The target is a homing endonuclease LAGLIDADG domain-containing protein from Candidatus Omnitrophota.

Target sequence: MFDDGQGDLFLSKEKQLLKWCRQKGVFSKAEVISFGTKNYYLRADRTVRDFVRQGIARKIGKDECMRRNLKGKMAWYEFVKIL

Starting minibinder: MRRIRIRFTGLTPRQFFRLVELLLEFLEDNNIDMDVDPEEGEDYYIITIRITDDDGNTVEFEFRLYRRAAEEELERRRREQQ

Folding the sequences together gives this model.
Amino acid sequence: MFDDGQGDLFLSKEKQLLKWCRQKGVFSKAEVISFGTKNYYLRADRTVRDFVRQGIARKIGKDECMRRNLKGKMAWYEFVKIL
Amino acid sequence: MRRIRIRFTGLTPRQFFRLVELLLEFLEDNNIDMDVDPEEGEDYYIITIRITDDDGNTVEFEFRLYRRAAEEELERRRREQQ
């Protein structure tokens, strides 16, 4: 089935974003916002913050970012595996 | 510490997303944090872009995208997929 994907252009890309997050594993807020601009998804930044609240992703703390060489001011996230 | 809010109207959805892309690149290159918070109103989407420096000073840009303009952009993209 082709996903014509043409629900609300600005409000409904959550499943696509979730799939992207899983594939990336580790990603920054900058990358999330870039996903939003490329896919016309206004809620991308907020959706990832919601994923963290729900336990789907976690925000990587500053000490861990330094150890892993994850640079920049914007937050870094990691997709949480369900075991 | 200061908070400044600036309202913009009249941008098309395409112009808005291009502006966000340019702003994101600049802010990331200069190690400045950014948040994008949308909210839906009756006739428009309200998108707040919040930029915060290391001292906690905040500039908020409020953009409004009319729903009709967003629907027209969506239709234009559907036609271009042909």
């Amino acid at each position: 089935m082709f996903d014509d994907g043409q629900g609300d252009l600005f409000l409904s890309k959550e499943k696509q974003l979730l799939k992207w997050c899983r594939q990336k594993g580790v990603f920054s807020k900058a990358e999330v916002i870039s996903f939003g601009t490329k896919n016309y998804y206004l809620r991308a930044d907020r959706t990832v913050r919601d994923f963290v609240r729900q336990g789907i992703a976690r925000k990587i703390g500053k000490d861990e970012c330094m150890r892993r060489n994850l640079k920049g001011k914007m937050a870094w996230y990691e997709f949480v595996k369900i075991l | 510490m200061r908070r400044i809010r600036i309202r913009f109207t009249g941008l098309t959805p395409r112009q808005f997303f291009r502006l966000v892309e340019l702003l994101l690149e600049f802010l990331e290159d200069n190690n400045i944090d950014m948040d994008v918070d949308p909210e839906e109103g009756e006739d428009y989407y309200i998108i707040t872009i919040r930029i915060t420096d290391d001292d906690g000073n905040t500039v908020e840009f409020e953009f409004r995208l009319y729903r009709r303009a967003a629907e027209e952009e969506l239709e234009r993209r559907r036609r271009e997929q042909q």

All structures and binding effects here are computed, not measured, and may be mistaken.

After D35->S in the binder's second strand, predicted affinity is about the same. The aspartate forms a salt bridge with target K29 but also sits near the negative target D45. Serine hardly reaches either, so losing an attraction and a repulsion together may cancel out. The parent sequence stays as it is.

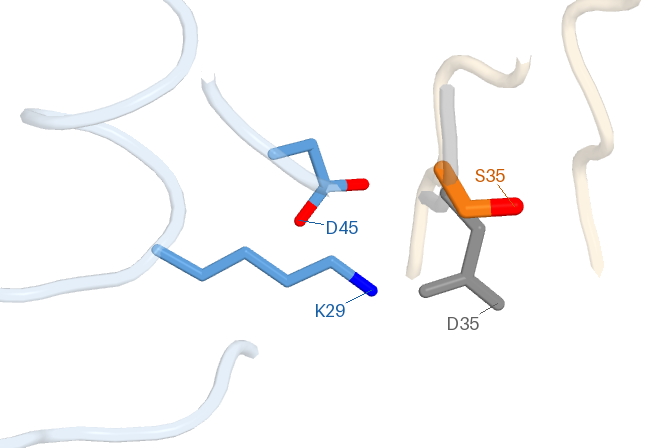
D35->S beside target K29 and D45, with the old side chain gray, the new one orange and target residues blue. Throughout, dashed lines are the polar contacts of just the one model drawn; only those that persist from model to model count as bonds in the text.

The next candidate carries D35->N and L74->N, and is predicted to match the parent sequence. N35 trades the salt bridge to target K29 for a hydrogen bond. N74, in the second helix, still rests on target L9 and adds a hydrogen bond to the backbone of target G7. Nearby packing rearranges, and neither mutation is kept.

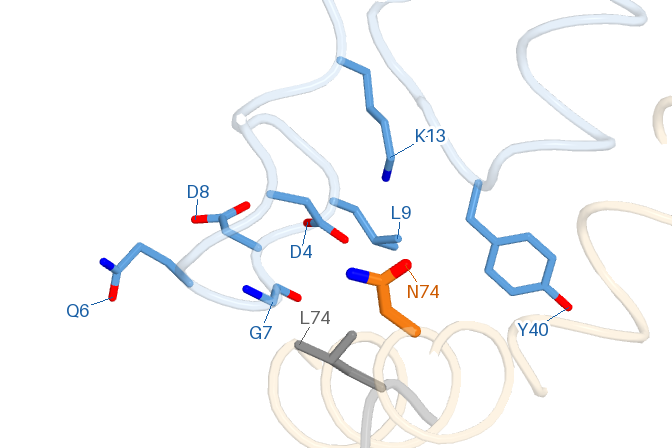
L74->N with target G7, L9 and their neighbors.

For the loop mutation I32->Y, the computed verdict is an improved binder. Both side chains only graze target K73 and M74, so direct contacts don't explain the gain. Binder D33 now packs against target K73, hinting that the loop settles differently, though the first helix loses some contacts. This becomes the parent sequence.

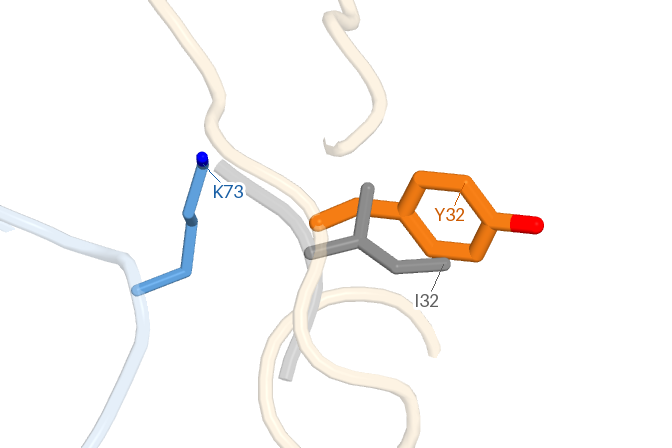
I32->Y near target K73.

V36->Y, in the second strand, looks very damaging to predicted binding. Valine packs against target I33 while its backbone hydrogen-bonds to target D45. Tyrosine reaches target L42 as well, but the hydrogen bond goes and the binder shifts, suggesting that the ring is too bulky here.

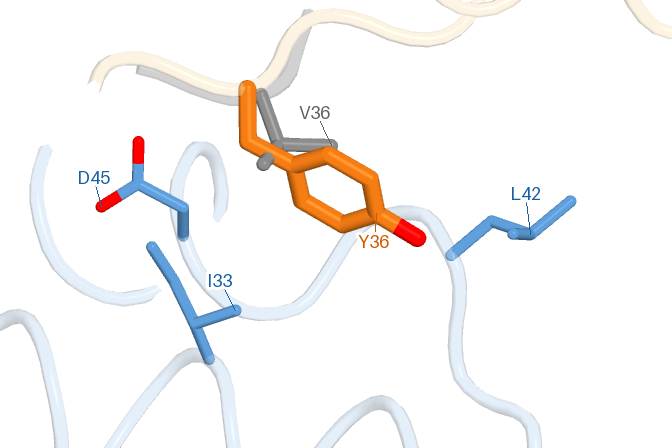
V36->Y among target I33, L42 and D45.

With D33->Q, modelled affinity falls far below that of the parent sequence. The aspartate pairs with target K29 and packs on target K73, whereas neutral glutamine loses the salt bridge and only brushes K73. Binder N31 also loses its hydrogen bond to that lysine's backbone. A negative charge seems to suit this lysine-rich patch.

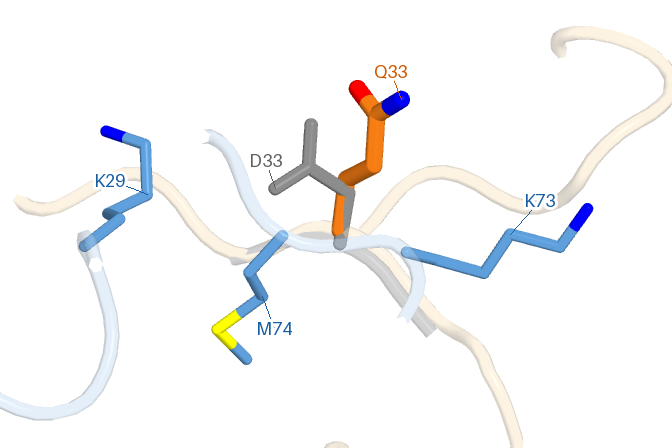
D33->Q with target K29, K73 and M74.

After R67->K in the second helix, expected affinity is essentially unchanged. Neither side chain makes lasting contact with the target, and the charge is preserved. A salt bridge from binder E40 to target R43 disappears at no apparent cost. The mutation is not carried forward.

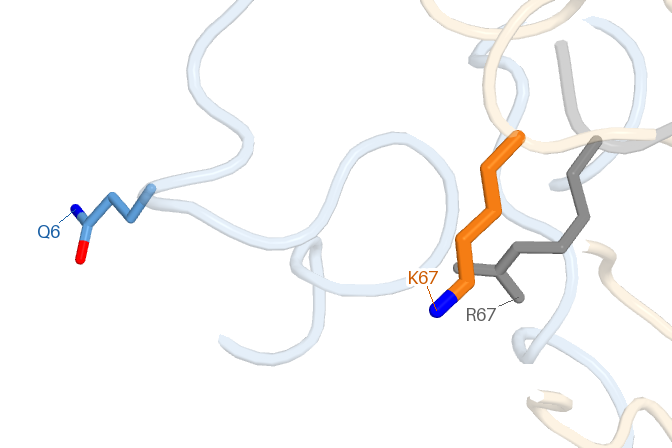
R67->K near target Q6.

A binder carrying P38->W is predicted to do far worse than the parent sequence. This second-strand proline sits against target L42 and R43, with a backbone hydrogen bond to target R46. Tryptophan adds contact with target F10 but loses that bond. The compact, rigid proline probably holds the backbone in a way the larger residue cannot.

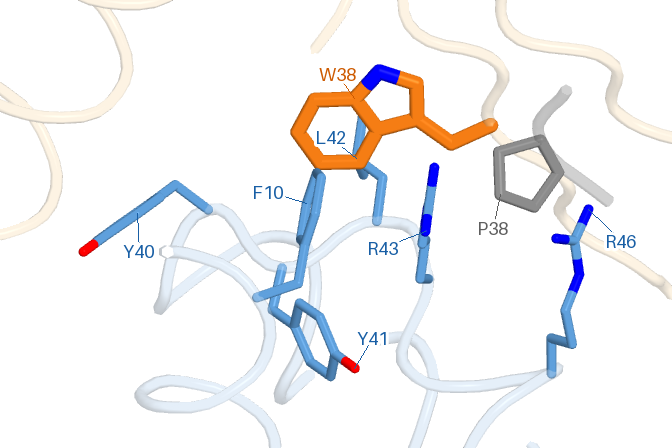
P38->W with target F10, L42, R43 and R46.

For F16->M together with D33->Q, the computed verdict is a badly impaired binder. M16, in the first helix, packs on target L42 as phenylalanine does. Q33 again gives up the salt bridge to target K29, and binder M34 loses its backbone hydrogen bond to the same residue. D33->Q is already very costly alone, so this says little about methionine.

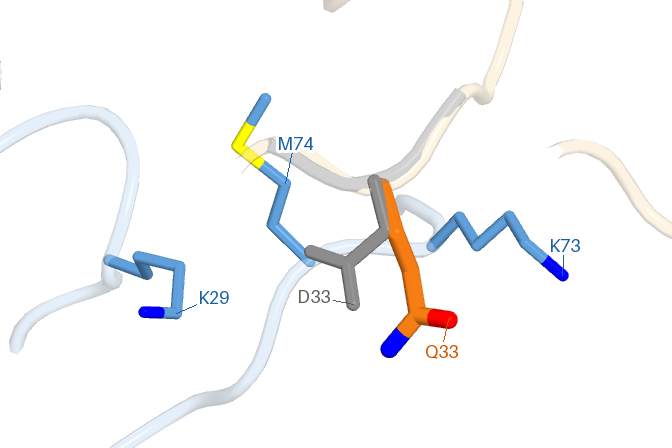
D33->Q, from the double mutant, with target K29, K73 and M74.

D35->P appears to hurt predicted binding severely. No reliable bound arrangement emerges, so there are no new contacts to read. Serine gives up the salt bridge to target K29 harmlessly, which points to the backbone: proline lacks an amide hydrogen and fits poorly into many strand positions.

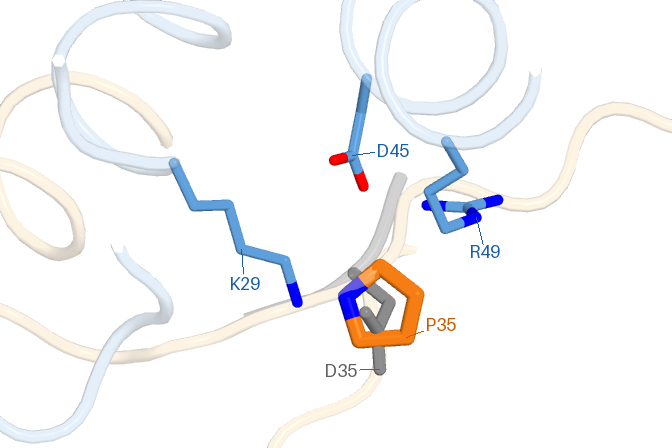
D35->P laid onto the parent sequence's pose, beside target K29, D45 and R49.

With M34->G, modelled affinity drops steeply, and again the binder cannot be placed with confidence. The methionine packs on target I33 and hydrogen-bonds through its backbone to target K29. Glycine removes the hydrophobic side chain and probably loosens the strand too.

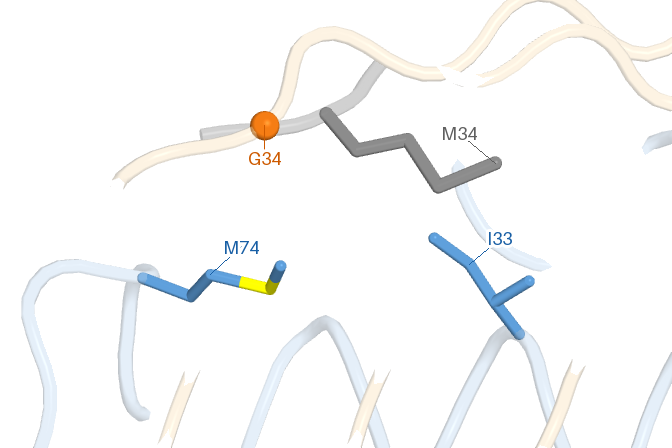
M34->G with target I33 and M74.

After E73->L in the second helix, predicted affinity is much lower. The glutamate lies against target Y40, while leucine finds no steady partner, and binder P38 loses its backbone hydrogen bond to target R46. These changes only partly explain so large a drop, but a more hydrophobic residue does not guarantee better packing.

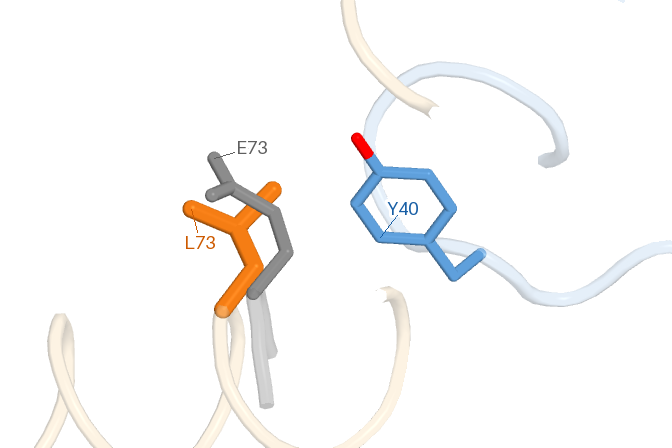
E73->L near target Y40, with the old binder laid onto the new pose.

The candidate with V20->Q and A70->I is predicted to outperform the parent sequence. In the first helix, V20 simply packs on target T37, whereas Q20 hydrogen-bonds to it and reaches target I33. In the second helix, I70 meets target L42, where alanine has no steady contact. Binder P13 and L74 also gain packing on target Y40 and F10, respectively. Either mutation could be responsible, and both join the parent sequence.

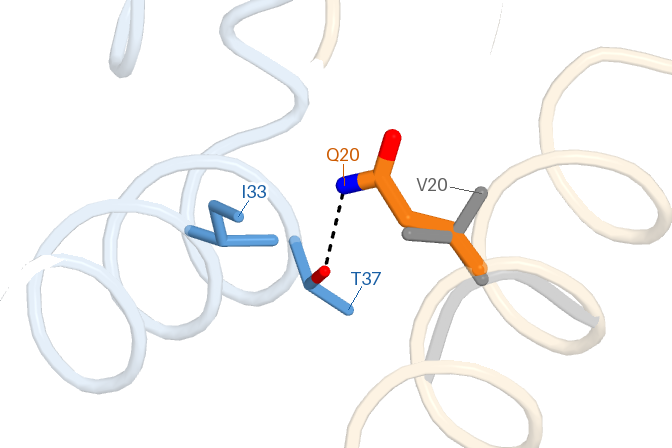
V20->Q with target I33 and T37.

For E75->Y in the second helix, the computed verdict is an equivalent binder. Tyrosine packs on target L9, which glutamate scarcely reaches, while binder D37 loses a salt bridge to target R46. The added contact brings no net benefit, and the parent sequence stands.

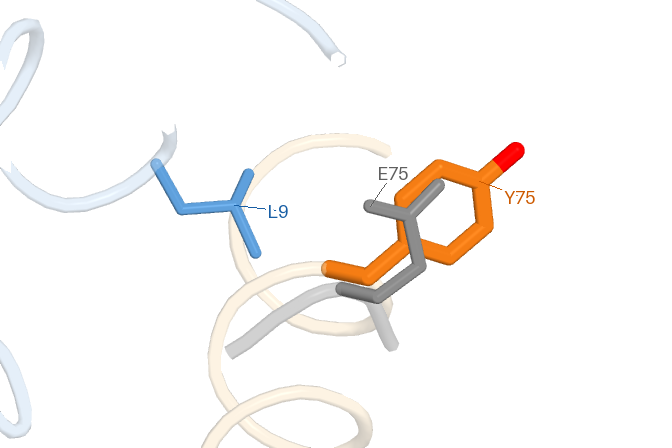
E75->Y beside target L9.

L24->A combined with D33->K looks very harmful to predicted binding. L24, in the first helix, nestles among target A30, I33, S34 and M74, and alanine retains only I33. K33 puts a positive charge where aspartate engages target K29 and K73, and it makes no lasting contact. Both changes are plausible culprits, and their effects cannot be separated.

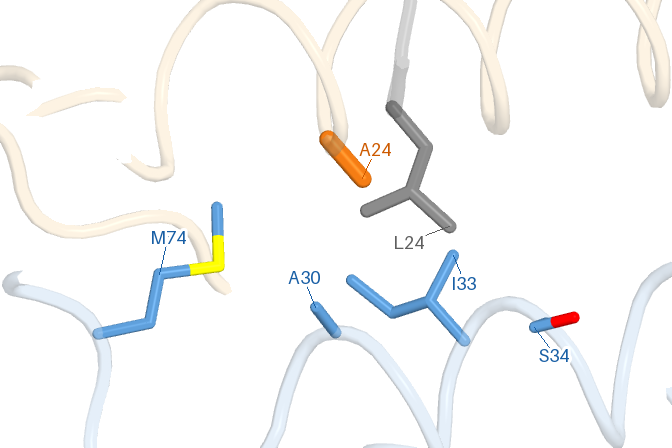
L24->A among target A30, I33, S34 and M74.

With the loop mutations Y32->H and D54->E, modelled affinity decreases. Histidine, like tyrosine, only skims target K73 and M74. E54 keeps its charge but loses the salt bridge to target K73, perhaps because the longer side chain positions it differently. Undoing the earlier tyrosine substitution could matter as well.

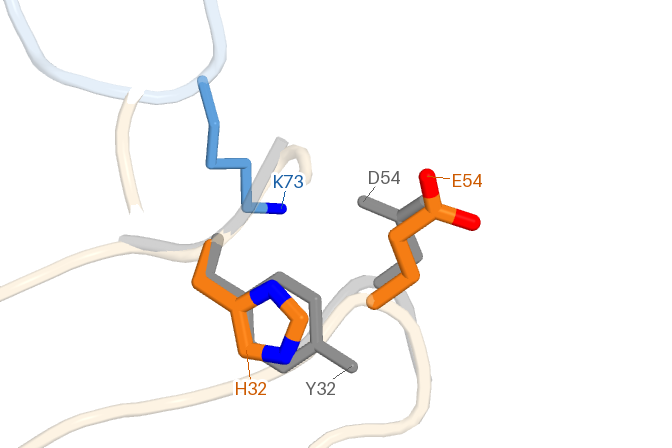
Y32->H and D54->E near target K73.

After D35->P, now in the updated parent sequence, predicted affinity is again far lower. This time a pose emerges, with proline in only glancing contact with target K29, D45 and R49. Binder N31 and D33 lose their hold on target K73, consistent with a distortion spreading along the strand.

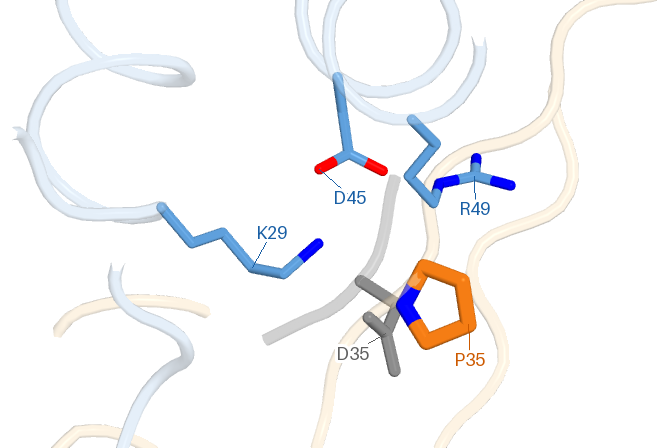
D35->P with target K29, D45 and R49.

A binder carrying L27->A in the first helix is expected to bind better than the parent sequence. Neither residue does more than graze target M74, but binder F17 gains packing on target G36. Trimming the side chain may let the helix settle more snugly, though the contacts leave the cause open. The mutation is carried forward.

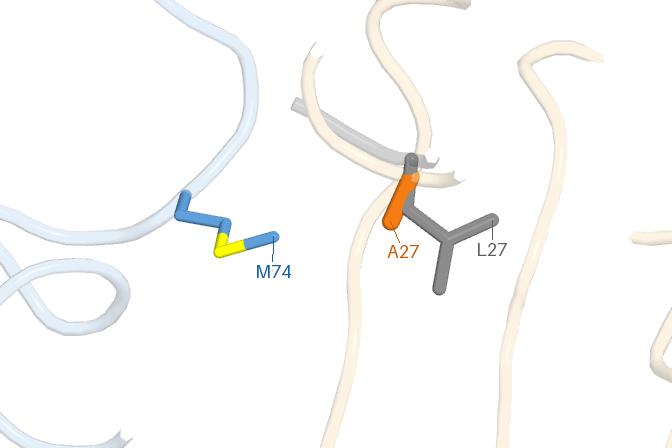
L27->A near target M74.

For Q20->L, the computed verdict is a weaker binder. Leucine cannot form glutamine's hydrogen bond to target T37, and it makes little contact with either T37 or target I33. Binder F17 also loses its packing on target G36 and Y41. The polar tip of glutamine seems to help seat this helix, so Q20 stays.

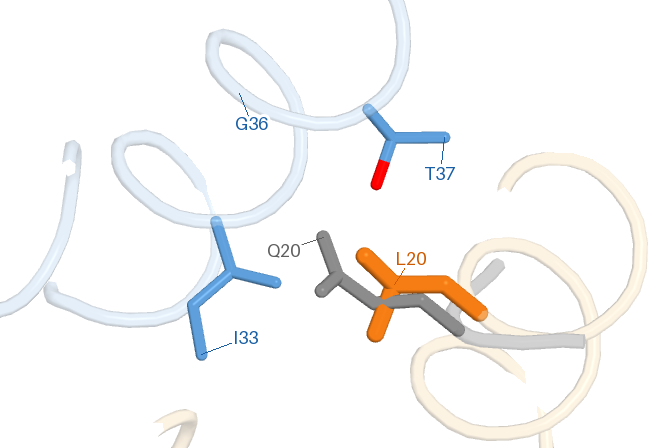
Q20->L with target I33, G36 and T37.

The best design combines V20->Q, L27->A, I32->Y and A70->I. It is predicted to bind far better than the starting minibinder, with a confidently modelled interface.

Final sequence: MRRIRIRFTGLTPRQFFRLQELLLEFAEDNNYDMDVDPEEGEDYYIITIRITDDDGNTVEFEFRLYRRAIEEELERRRREQQ

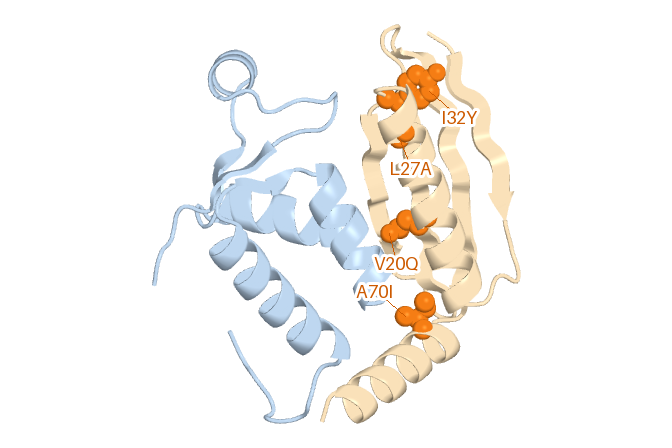
The final complex, with the target pale blue, the binder pale orange and the side chains that differ from the start as orange spheres.

The predictions favor a binder whose second strand lies closely along the target, with backbone hydrogen bonds to target K29, D45 and R46. That strand appears to need a hydrophobic side chain at M34, a compact one at V36, and proline at 38. Acidic D33 and D54 complement target K29 and K73, with the clearest evidence for D33. The charge at binder position 35 seems dispensable.

On the binder's helices, the models favor glutamine at 20 for target T37, along with hydrophobic packing from F17, L24 and I70 across the target surface around I33, Y40 and L42, although those three are not tested individually. E73 is worth keeping against target Y40. At the edge of the interface, alanine at 27 and tyrosine at 32 are preferred for reasons that remain unclear.

The changes predicted to do harm include glycine at binder position 34, proline at 35, large aromatics at 36 or 38, loss of the negative charge at 33, and leucine at 20 or 73. Extra contact area seems a poor trade when it costs the strand its backbone hydrogen bonds.